Substitutions in a minibinder against a Ferrimonas DUF1579 protein

A tyrosine on a beta strand of the target, a DUF1579 domain-containing protein from Ferrimonas, is the meeting point for the third and fourth helices of an 87-residue minibinder. Other aromatic side chains share the strands, bordered by loops carrying polar groups. All structures and binding outcomes here are in silico predictions, with a model judging each interface and nothing measured.

Target: MRAMVLLWLCSFSLSAELAPAFEPLAPMVGKTWRGEFSNSTPERPMVDISTWEEALQGQAVRIRHSLNQGEYEGETFIVYNKALEELEFFYFTTAGFYTRGQVTFEGDTMISHETVTGSEQGITEVKAEVRLLPDGSMAHQAYYLQNGEWVKGHAAEYRAIEP

Starting binder: MEEERRERLRELKEAFMEEVRPNGRPLEEVVREGRALSPSEMPYMVISLSYDLGVSPKMILEMAREMGAEAFLAFLARAAEMLEEEE

Co-folded model of the target and the binder:
Amino acid sequence: MRAMVLLWLCSFSLSAELAPAFEPLAPMVGKTWRGEFSNSTPERPMVDISTWEEALQGQAVRIRHSLNQGEYEGETFIVYNKALEELEFFYFTTAGFYTRGQVTFEGDTMISHETVTGSEQGITEVKAEVRLLPDGSMAHQAYYLQNGEWVKGHAAEYRAIEP
Amino acid sequence: MEEERRERLRELKEAFMEEVRPNGRPLEEVVREGRALSPSEMPYMVISLSYDLGVSPKMILEMAREMGAEAFLAFLARAAEMLEEEE
């Protein structure tokens, strides 16, 4: 079997078309990403393996991640809400619950937002920014609300790897 | 010792729960006064707590399943502050 023919057939079989709403995600999808948090050391490794895939016949993007070889796992579905014309995410974890929010874009930056309402009078917002850099790496930066102000959380930089 | 590490985790949880209920502040107030935790930070915070206390991530995740999402996320943020205060 010729490799070029196999690659062509595998690409077609493995890569279903994403619905148009997901086009800004396309550069990140179909890859396995290895990320290391900024404070990772050999004595305290903080390494994430994150696979971004087309799912549900193009109706979702699925992100499955495993931190430190399964010590913590999560799975995100990004879907399109036609009624609201919004990308939404649902994040399920080995912590036994899920979170949800919206996904927006500012240029090459994907921004996930979560509005958390825990009181009669309060709203707590959190966000993460994911940016594909010109060198092909993917930068992740978390933000959280502290006393009414946005504060940077942890950061990680991902490189595409072979699965 | 593993038993001492489990005791520290339990002590942190108990201190947090005292702040929230029934003798403490409402959860939303604790969240407003401390760092709100992004869900994307949860993997980082779980593993960091595991290293800081020397307990397995599994034990922390079992606690998460007992507490539920809102309380656990607030606990993670508060536990980080409590550990910094001990330094």

That tyrosine, target Tyr72, touches binder Met42, Pro43 and Val46 on helix 3 and Leu61 on helix 4. Each candidate makes substitutions in the template, the best binder so far, which is initially the starting design.

Tyr44 to Trp with Arg65 to Glu is predicted to weaken binding greatly. In the template, Tyr44 on helix 3 lies against target Phe37, Met46 and His154 and hydrogen bonds to Asn39, while binder Arg65 on helix 4 bonds to the backbone of target Thr94. Tryptophan may be too wide, and glutamate cannot donate a hydrogen bond, but the candidate has no reliable pose to check.

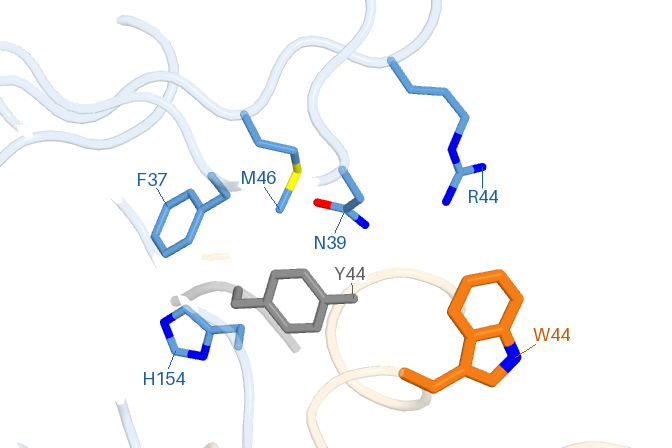
Tyr44 to Trp, overlaid on the template pose, with the old side chain gray, the new one orange, and target residues including Phe37, Met46 and His154 blue. Each close-up shows one of several predicted models, with close polar atoms joined by dashes; the discussion ignores those that don't recur across predictions.

The calculation strongly disfavors Arg35 to Lys, Leu37 to Ala and Leu61 to Ile. Binder loop residue Arg35 normally hydrogen bonds to target Tyr144, binder Leu37 only grazes the site, and Leu61 fits against target Tyr72, Thr94 and Ala95. The model cannot place this candidate confidently, so shape may matter even where charge and hydrophobic character are conserved.

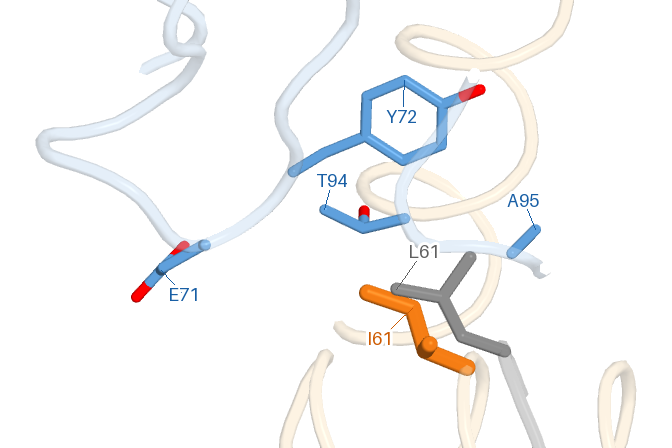
Leu61 to Ile beside target Tyr72, Thr94 and Ala95.

Leu61 to Arg with Glu70 to Leu is predicted to be highly deleterious, and the docking becomes uncertain. Binder Glu70 on helix 5 has no stable partner on the target. The likelier cause is therefore the charge introduced where leucine covers target Tyr72 and Ala95.

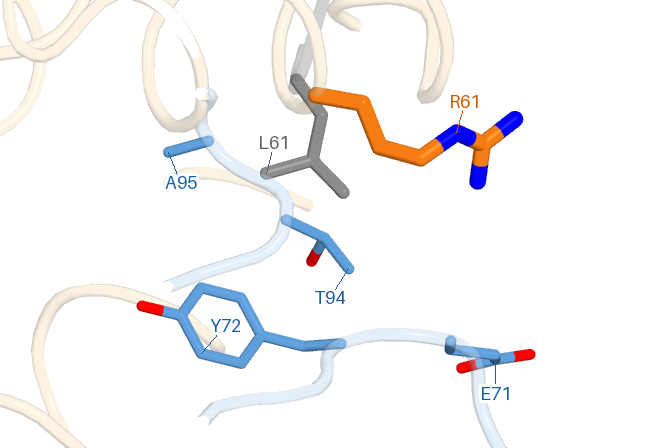
Leu61 to Arg on the template pose, near target Tyr72, Thr94 and Ala95.

Predicted binding falls sharply with Glu28 to Gln, Ile47 to Thr and Tyr51 to Val. In the template, Glu28 on helix 2 touches target Gly118, and Ile47 covers target Met46 and Leu67. Binder Tyr51 lies along the target loop from Arg44 to Met46, hydrogen bonding to the Pro45 backbone and Asn68. Smaller residues probably strip this end of helix 3 of its grip, and no dependable pose remains.

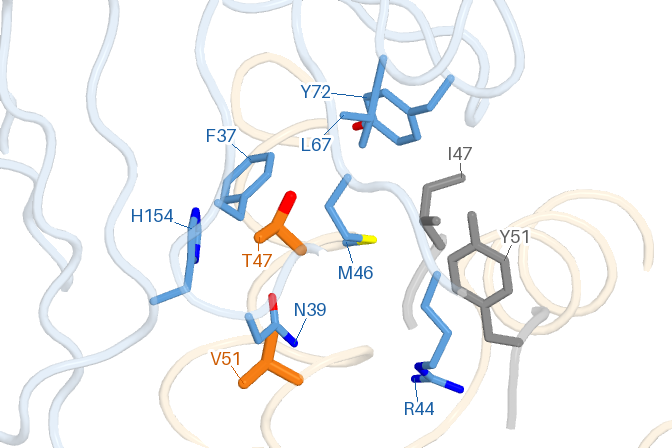
Tyr51 to Val and Ile47 to Thr on the template pose, near target Arg44, Met46 and Leu67.

Glu28 to Asp, Gly34 to Leu and Ser48 to His are heavily disfavored together, with no settled placement. Binder Glu28 meets target Gly118, while binder Gly34 only brushes target Gln146 and binder Ser48 skims target Arg44 and Met46. These light contacts do not explain so large a loss.

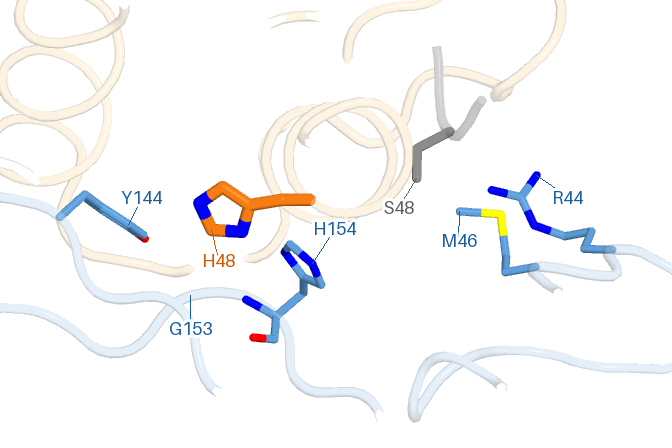
Ser48 to His on the template pose, near target Arg44 and Met46.

Combining Glu28 to Leu, Pro43 to Leu and Ala69 to Val is predicted to weaken binding severely. Besides altering the contact with target Gly118, it enlarges two compact binder residues: Pro43, against target His65 and Tyr72, and Ala69, against target Phe97. Crowding is plausible, though the complex is too uncertain to show it.

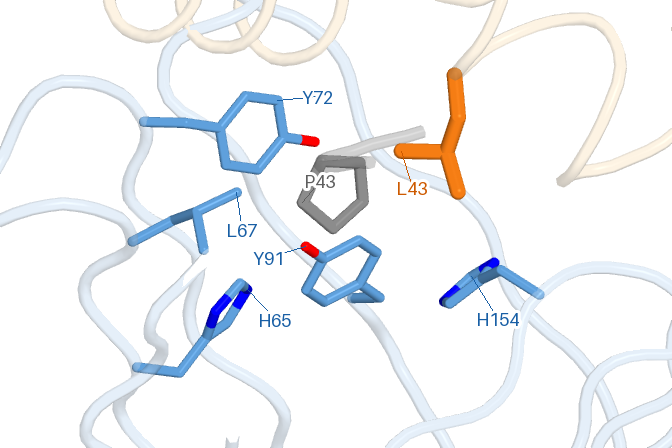
Pro43 to Leu on the template pose, near target His65, Leu67 and Tyr72.

Val46 to Ala with Ala64 to Asn is strongly disfavored and yields no trustworthy pose. Binder Val46 rests on target Tyr72, and binder Ala64 on target Ala95. One substitution removes nonpolar surface and the other brings an amide into a nonpolar contact, so either could be responsible.

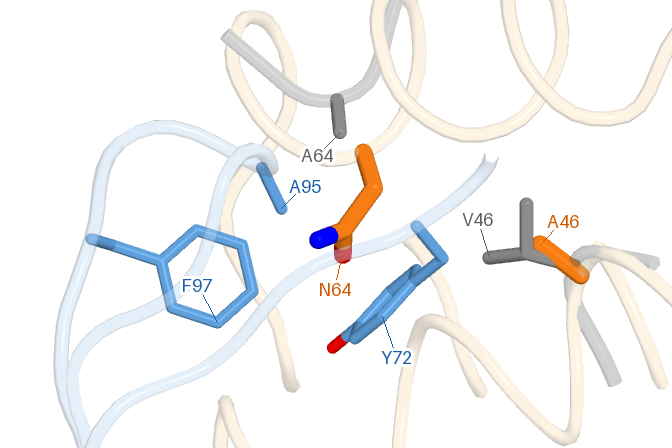
Ala64 to Asn and Val46 to Ala on the template pose, near target Tyr72, Ala95 and Phe97.

For Glu41 to Ser with Arg65 to Leu, the prediction is much weaker binding. Binder Glu41 hydrogen bonds to both the side chain and backbone of target His154, which serine may be too short to reach. Leucine cannot reproduce arginine's bond to target Thr94. The candidate's position is unresolved.

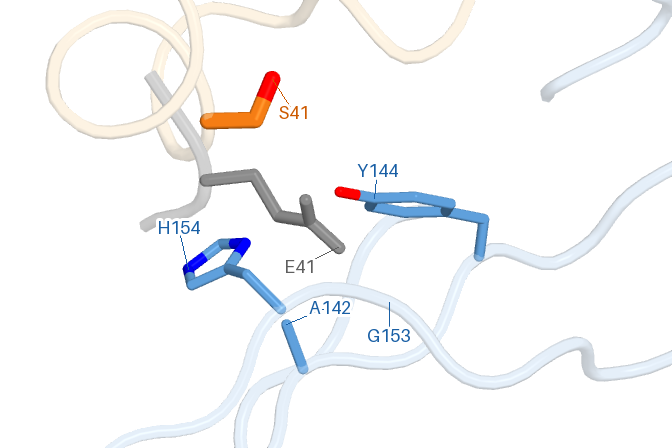
Glu41 to Ser beside target Ala142, Gly153 and His154.

Pro43 to Met with Tyr44 to Asn is predicted to be very deleterious, leaving no credible docking. These helix 3 neighbors span the target from His65 and Tyr72 to Phe37 and His154. A flexible chain and a small amide probably cannot replace the packing of their rings.

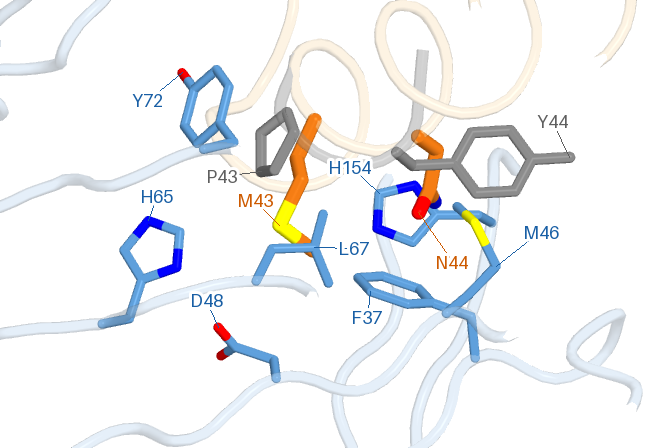
Pro43 to Met and Tyr44 to Asn on the template pose, near target Phe37, His65, Tyr72 and His154.

Met42 to Ile with Ala69 to Arg is predicted to strengthen binding, and this candidate becomes the template. Ile42 gives up target Thr93 but stays on Tyr72 and Phe97. Binder Arg69 on helix 5 keeps the contact with target Phe97 and adds a salt bridge to Glu114. Elsewhere, binder Pro39 gains target Tyr91, while binder Glu41 and Pro43 lose target Gly153 and His65, respectively. The charge pairing may help, but neither substitution is tested alone.

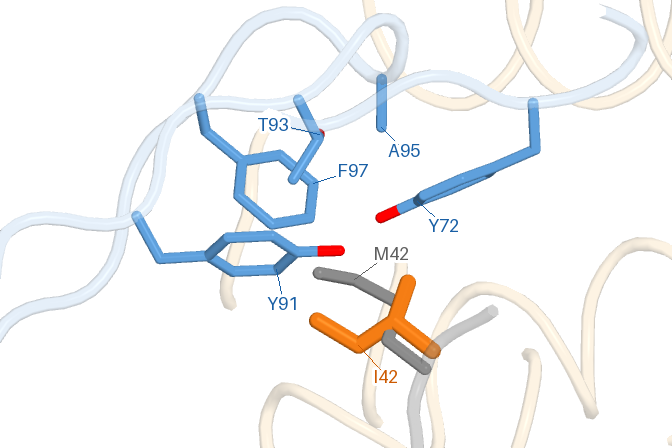
Met42 to Ile beside target Tyr72, Thr93 and Phe97.

The calculation heavily disfavors Pro43 to Tyr with Arg65 to His. Tyr43 keeps the template's contacts with target Leu67 and Tyr72 and also reaches Phe37. Binder His65 loses the hydrogen bond to target Thr94 and scarcely meets Ala95. The added aromatic contact apparently cannot offset losing that bond, the proline's compact shape, or both.

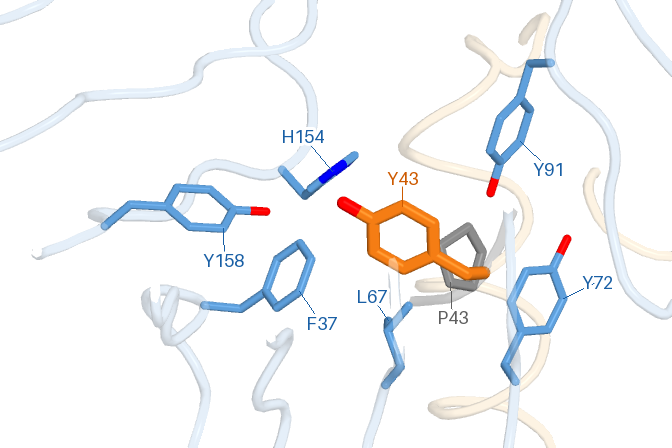
Pro43 to Tyr beside target Phe37, Leu67 and Tyr72.

Pro39 to Ser with Ile47 to Met is predicted to be beneficial, and both enter the template. Early in helix 3, proline lies against target Phe89, Tyr91 and Glu114. Serine keeps Tyr91, hydrogen bonds to target Thr99 and Glu114, and also bonds to Glu114 through its backbone, which now has the NH that proline lacks. Binder Met47 extends its position's packing from target Met46 to Leu67. Together these gains seem to outweigh the loss of binder Arg69's salt bridge.

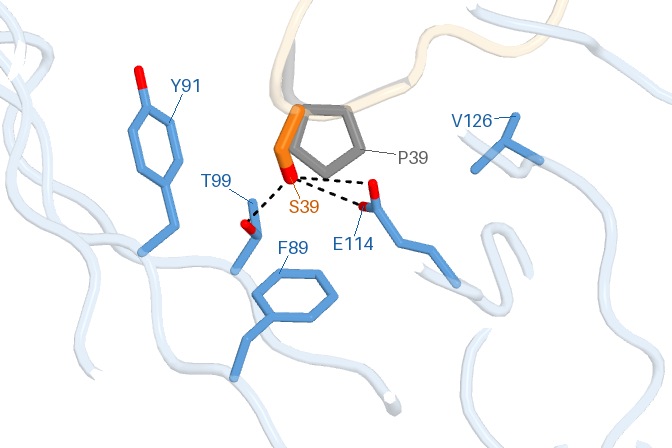
Pro39 to Ser beside target Tyr91, Thr99 and Glu114.

Ser40 to Gln with Ile42 to Phe is predicted to weaken binding considerably. Binder position 40 makes only glancing contact either way, and Phe42 adds target Ala95 to Tyr72 and Phe97. Despite some gains elsewhere, binder Ser39 loses its bond to target Thr99 and its backbone bond to Glu114, and binder Pro43 leaves target Leu67. The larger residues may shift the start of helix 3.

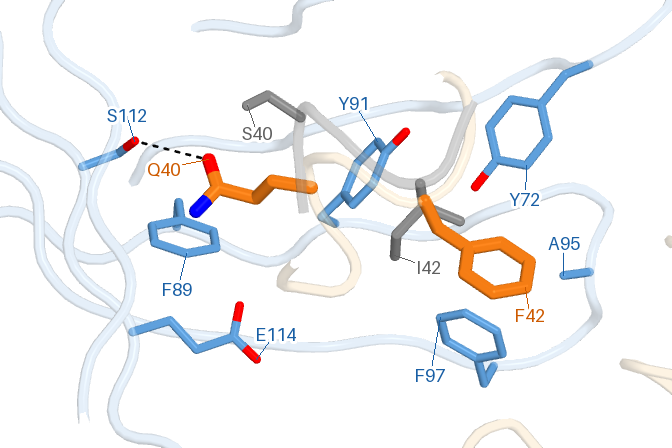
Ser40 to Gln and Ile42 to Phe beside target Tyr72, Phe89, Phe97 and Glu114.

A large predicted loss follows Ala36 to Ile, Tyr44 to Glu and Tyr51 to Lys, with no convincing pose. Binder loop residue Ala36 normally touches target Val116, and both binder tyrosines lean on target Met46. Charged, flexible chains are probably poor replacements for rings around that methionine.

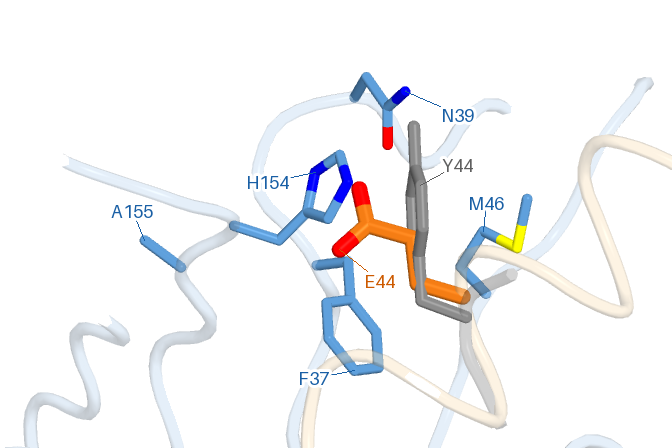
Tyr44 to Glu on the template pose, near target Phe37, Met46 and His154.

Ser38 to Gly, Ser39 to Ala and Tyr44 to Glu are strongly disfavored, and the binding mode is left in doubt. Glycine removes a side chain that touches target Val126, and alanine removes the hydroxyl that bonds to target Thr99 and Glu114. Glutamate would put a charge beside target Phe37 and Met46. Their separate costs are unknown.

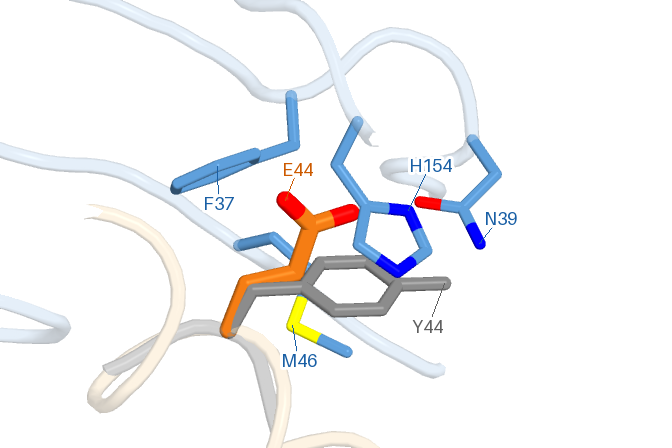
Tyr44 to Glu on the template pose, near target Phe37, Asn39, Met46 and His154.

Arg35 to Asp, Pro57 to Tyr and Ala64 to Tyr are predicted to be severely deleterious. The original residues meet target Tyr144, Glu71 and Ala95, respectively. Aspartate may fall short of Tyr144, and bulky rings may push helix 4 away, although the model offers no firm placement.

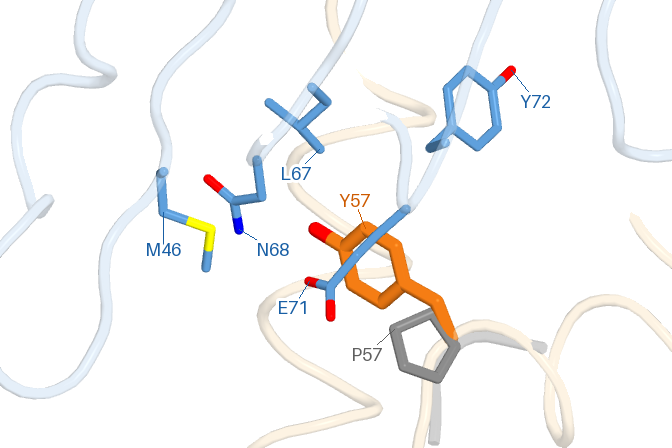
Pro57 to Tyr on the template pose, near target Asn68, Glu71 and Tyr72.

The calculation favors Ser38 to Gly, Glu41 to Asp and Ser48 to Asn, and all pass into the template. Gly38 largely releases target Val126, while Asp41 leaves target Ala142 and bonds to the His154 side chain instead of its backbone. Binder Asn48, at a previously marginal position, hydrogen bonds to target Asn39 as binder Tyr44 gives up that bond. The backbone of binder Ser40 gains a bond to target His154, binder Ala36 reaches target Thr124, binder Pro43 trades target Leu67 for His65, and binder Leu73 leaves target Phe97. A more flexible loop and shorter acid may let helix 3 settle better.

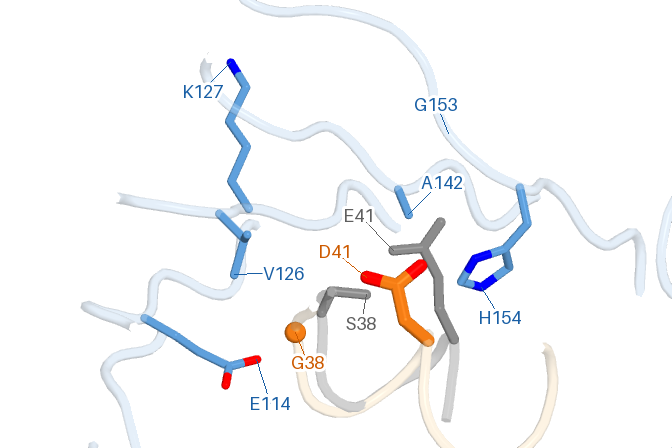
Glu41 to Asp and Ser38 to Gly beside target Val126, Ala142 and His154.

Arg21 to Asp, Arg32 to Asp and Glu62 to Gln are predicted to weaken binding greatly, with no reliable complex. Binder Arg32 on helix 2 only grazes target Gly122, and the others have no lasting target contact. The contacts do not explain this result, though the added negative charge could affect the fold or long-range electrostatics.

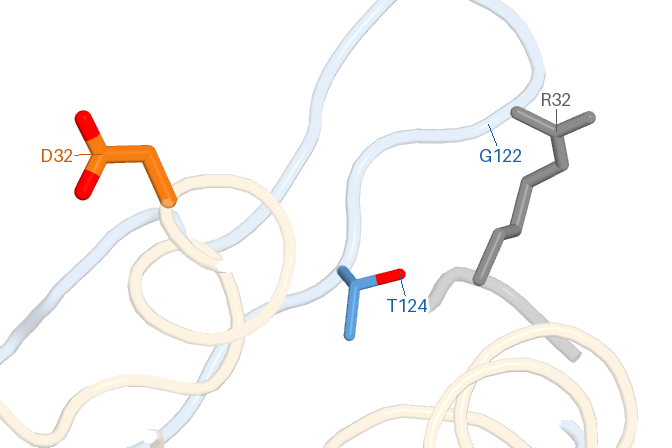
Arg32 to Asp on the template pose, near target Gly122 and Thr124.

The best design is predicted to bind far better than the start and has a confidently modelled interface. It carries Ser38 to Gly, Pro39 to Ser, Glu41 to Asp, Met42 to Ile, Ile47 to Met, Ser48 to Asn and Ala69 to Arg.

Final binder: MEEERRERLRELKEAFMEEVRPNGRPLEEVVREGRALGSSDIPYMVMNLSYDLGVSPKMILEMAREMGREAFLAFLARAAEMLEEEE

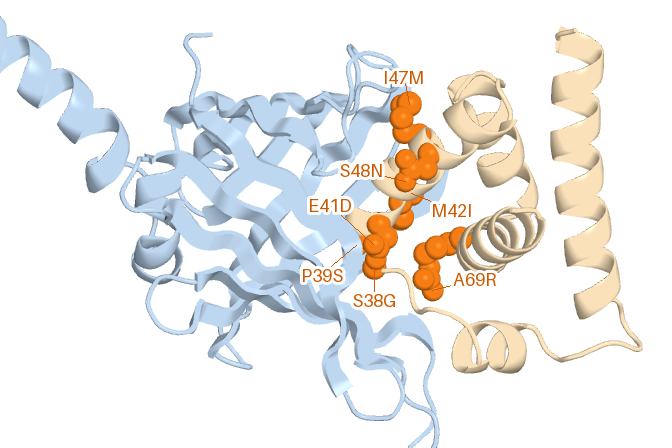
The final complex, with the target pale blue, the binder pale orange and side chains that differ from the start as orange spheres.

The predictions favor an interface carried by binder helix 3. Its start suits short polar residues: Ser39 for target Thr99 and Glu114, and Asp41 for target His154. Compact, nonpolar Ile42 and Pro43 on the binder cover target Tyr72. Farther along, binder Tyr44, Met47 and Tyr51 surround target Met46, while binder Asn48 and Asp52 pair with target Asn39 and Arg44. Support comes from binder Leu61, a small Ala64 and the hydrogen bond donor Arg65 at the target's Thr94 and Ala95 loop, and from binder Arg69 and Phe72 on target Phe97.

The calculation disfavors candidates that replace binder Tyr44, Tyr51, Leu61, Arg35 or Arg65, enlarge Pro43 or Ala64, or turn peripheral arginines acidic. Because every substitution is tested alongside others, these preferences apply most securely to the combinations and remain inferences for single positions.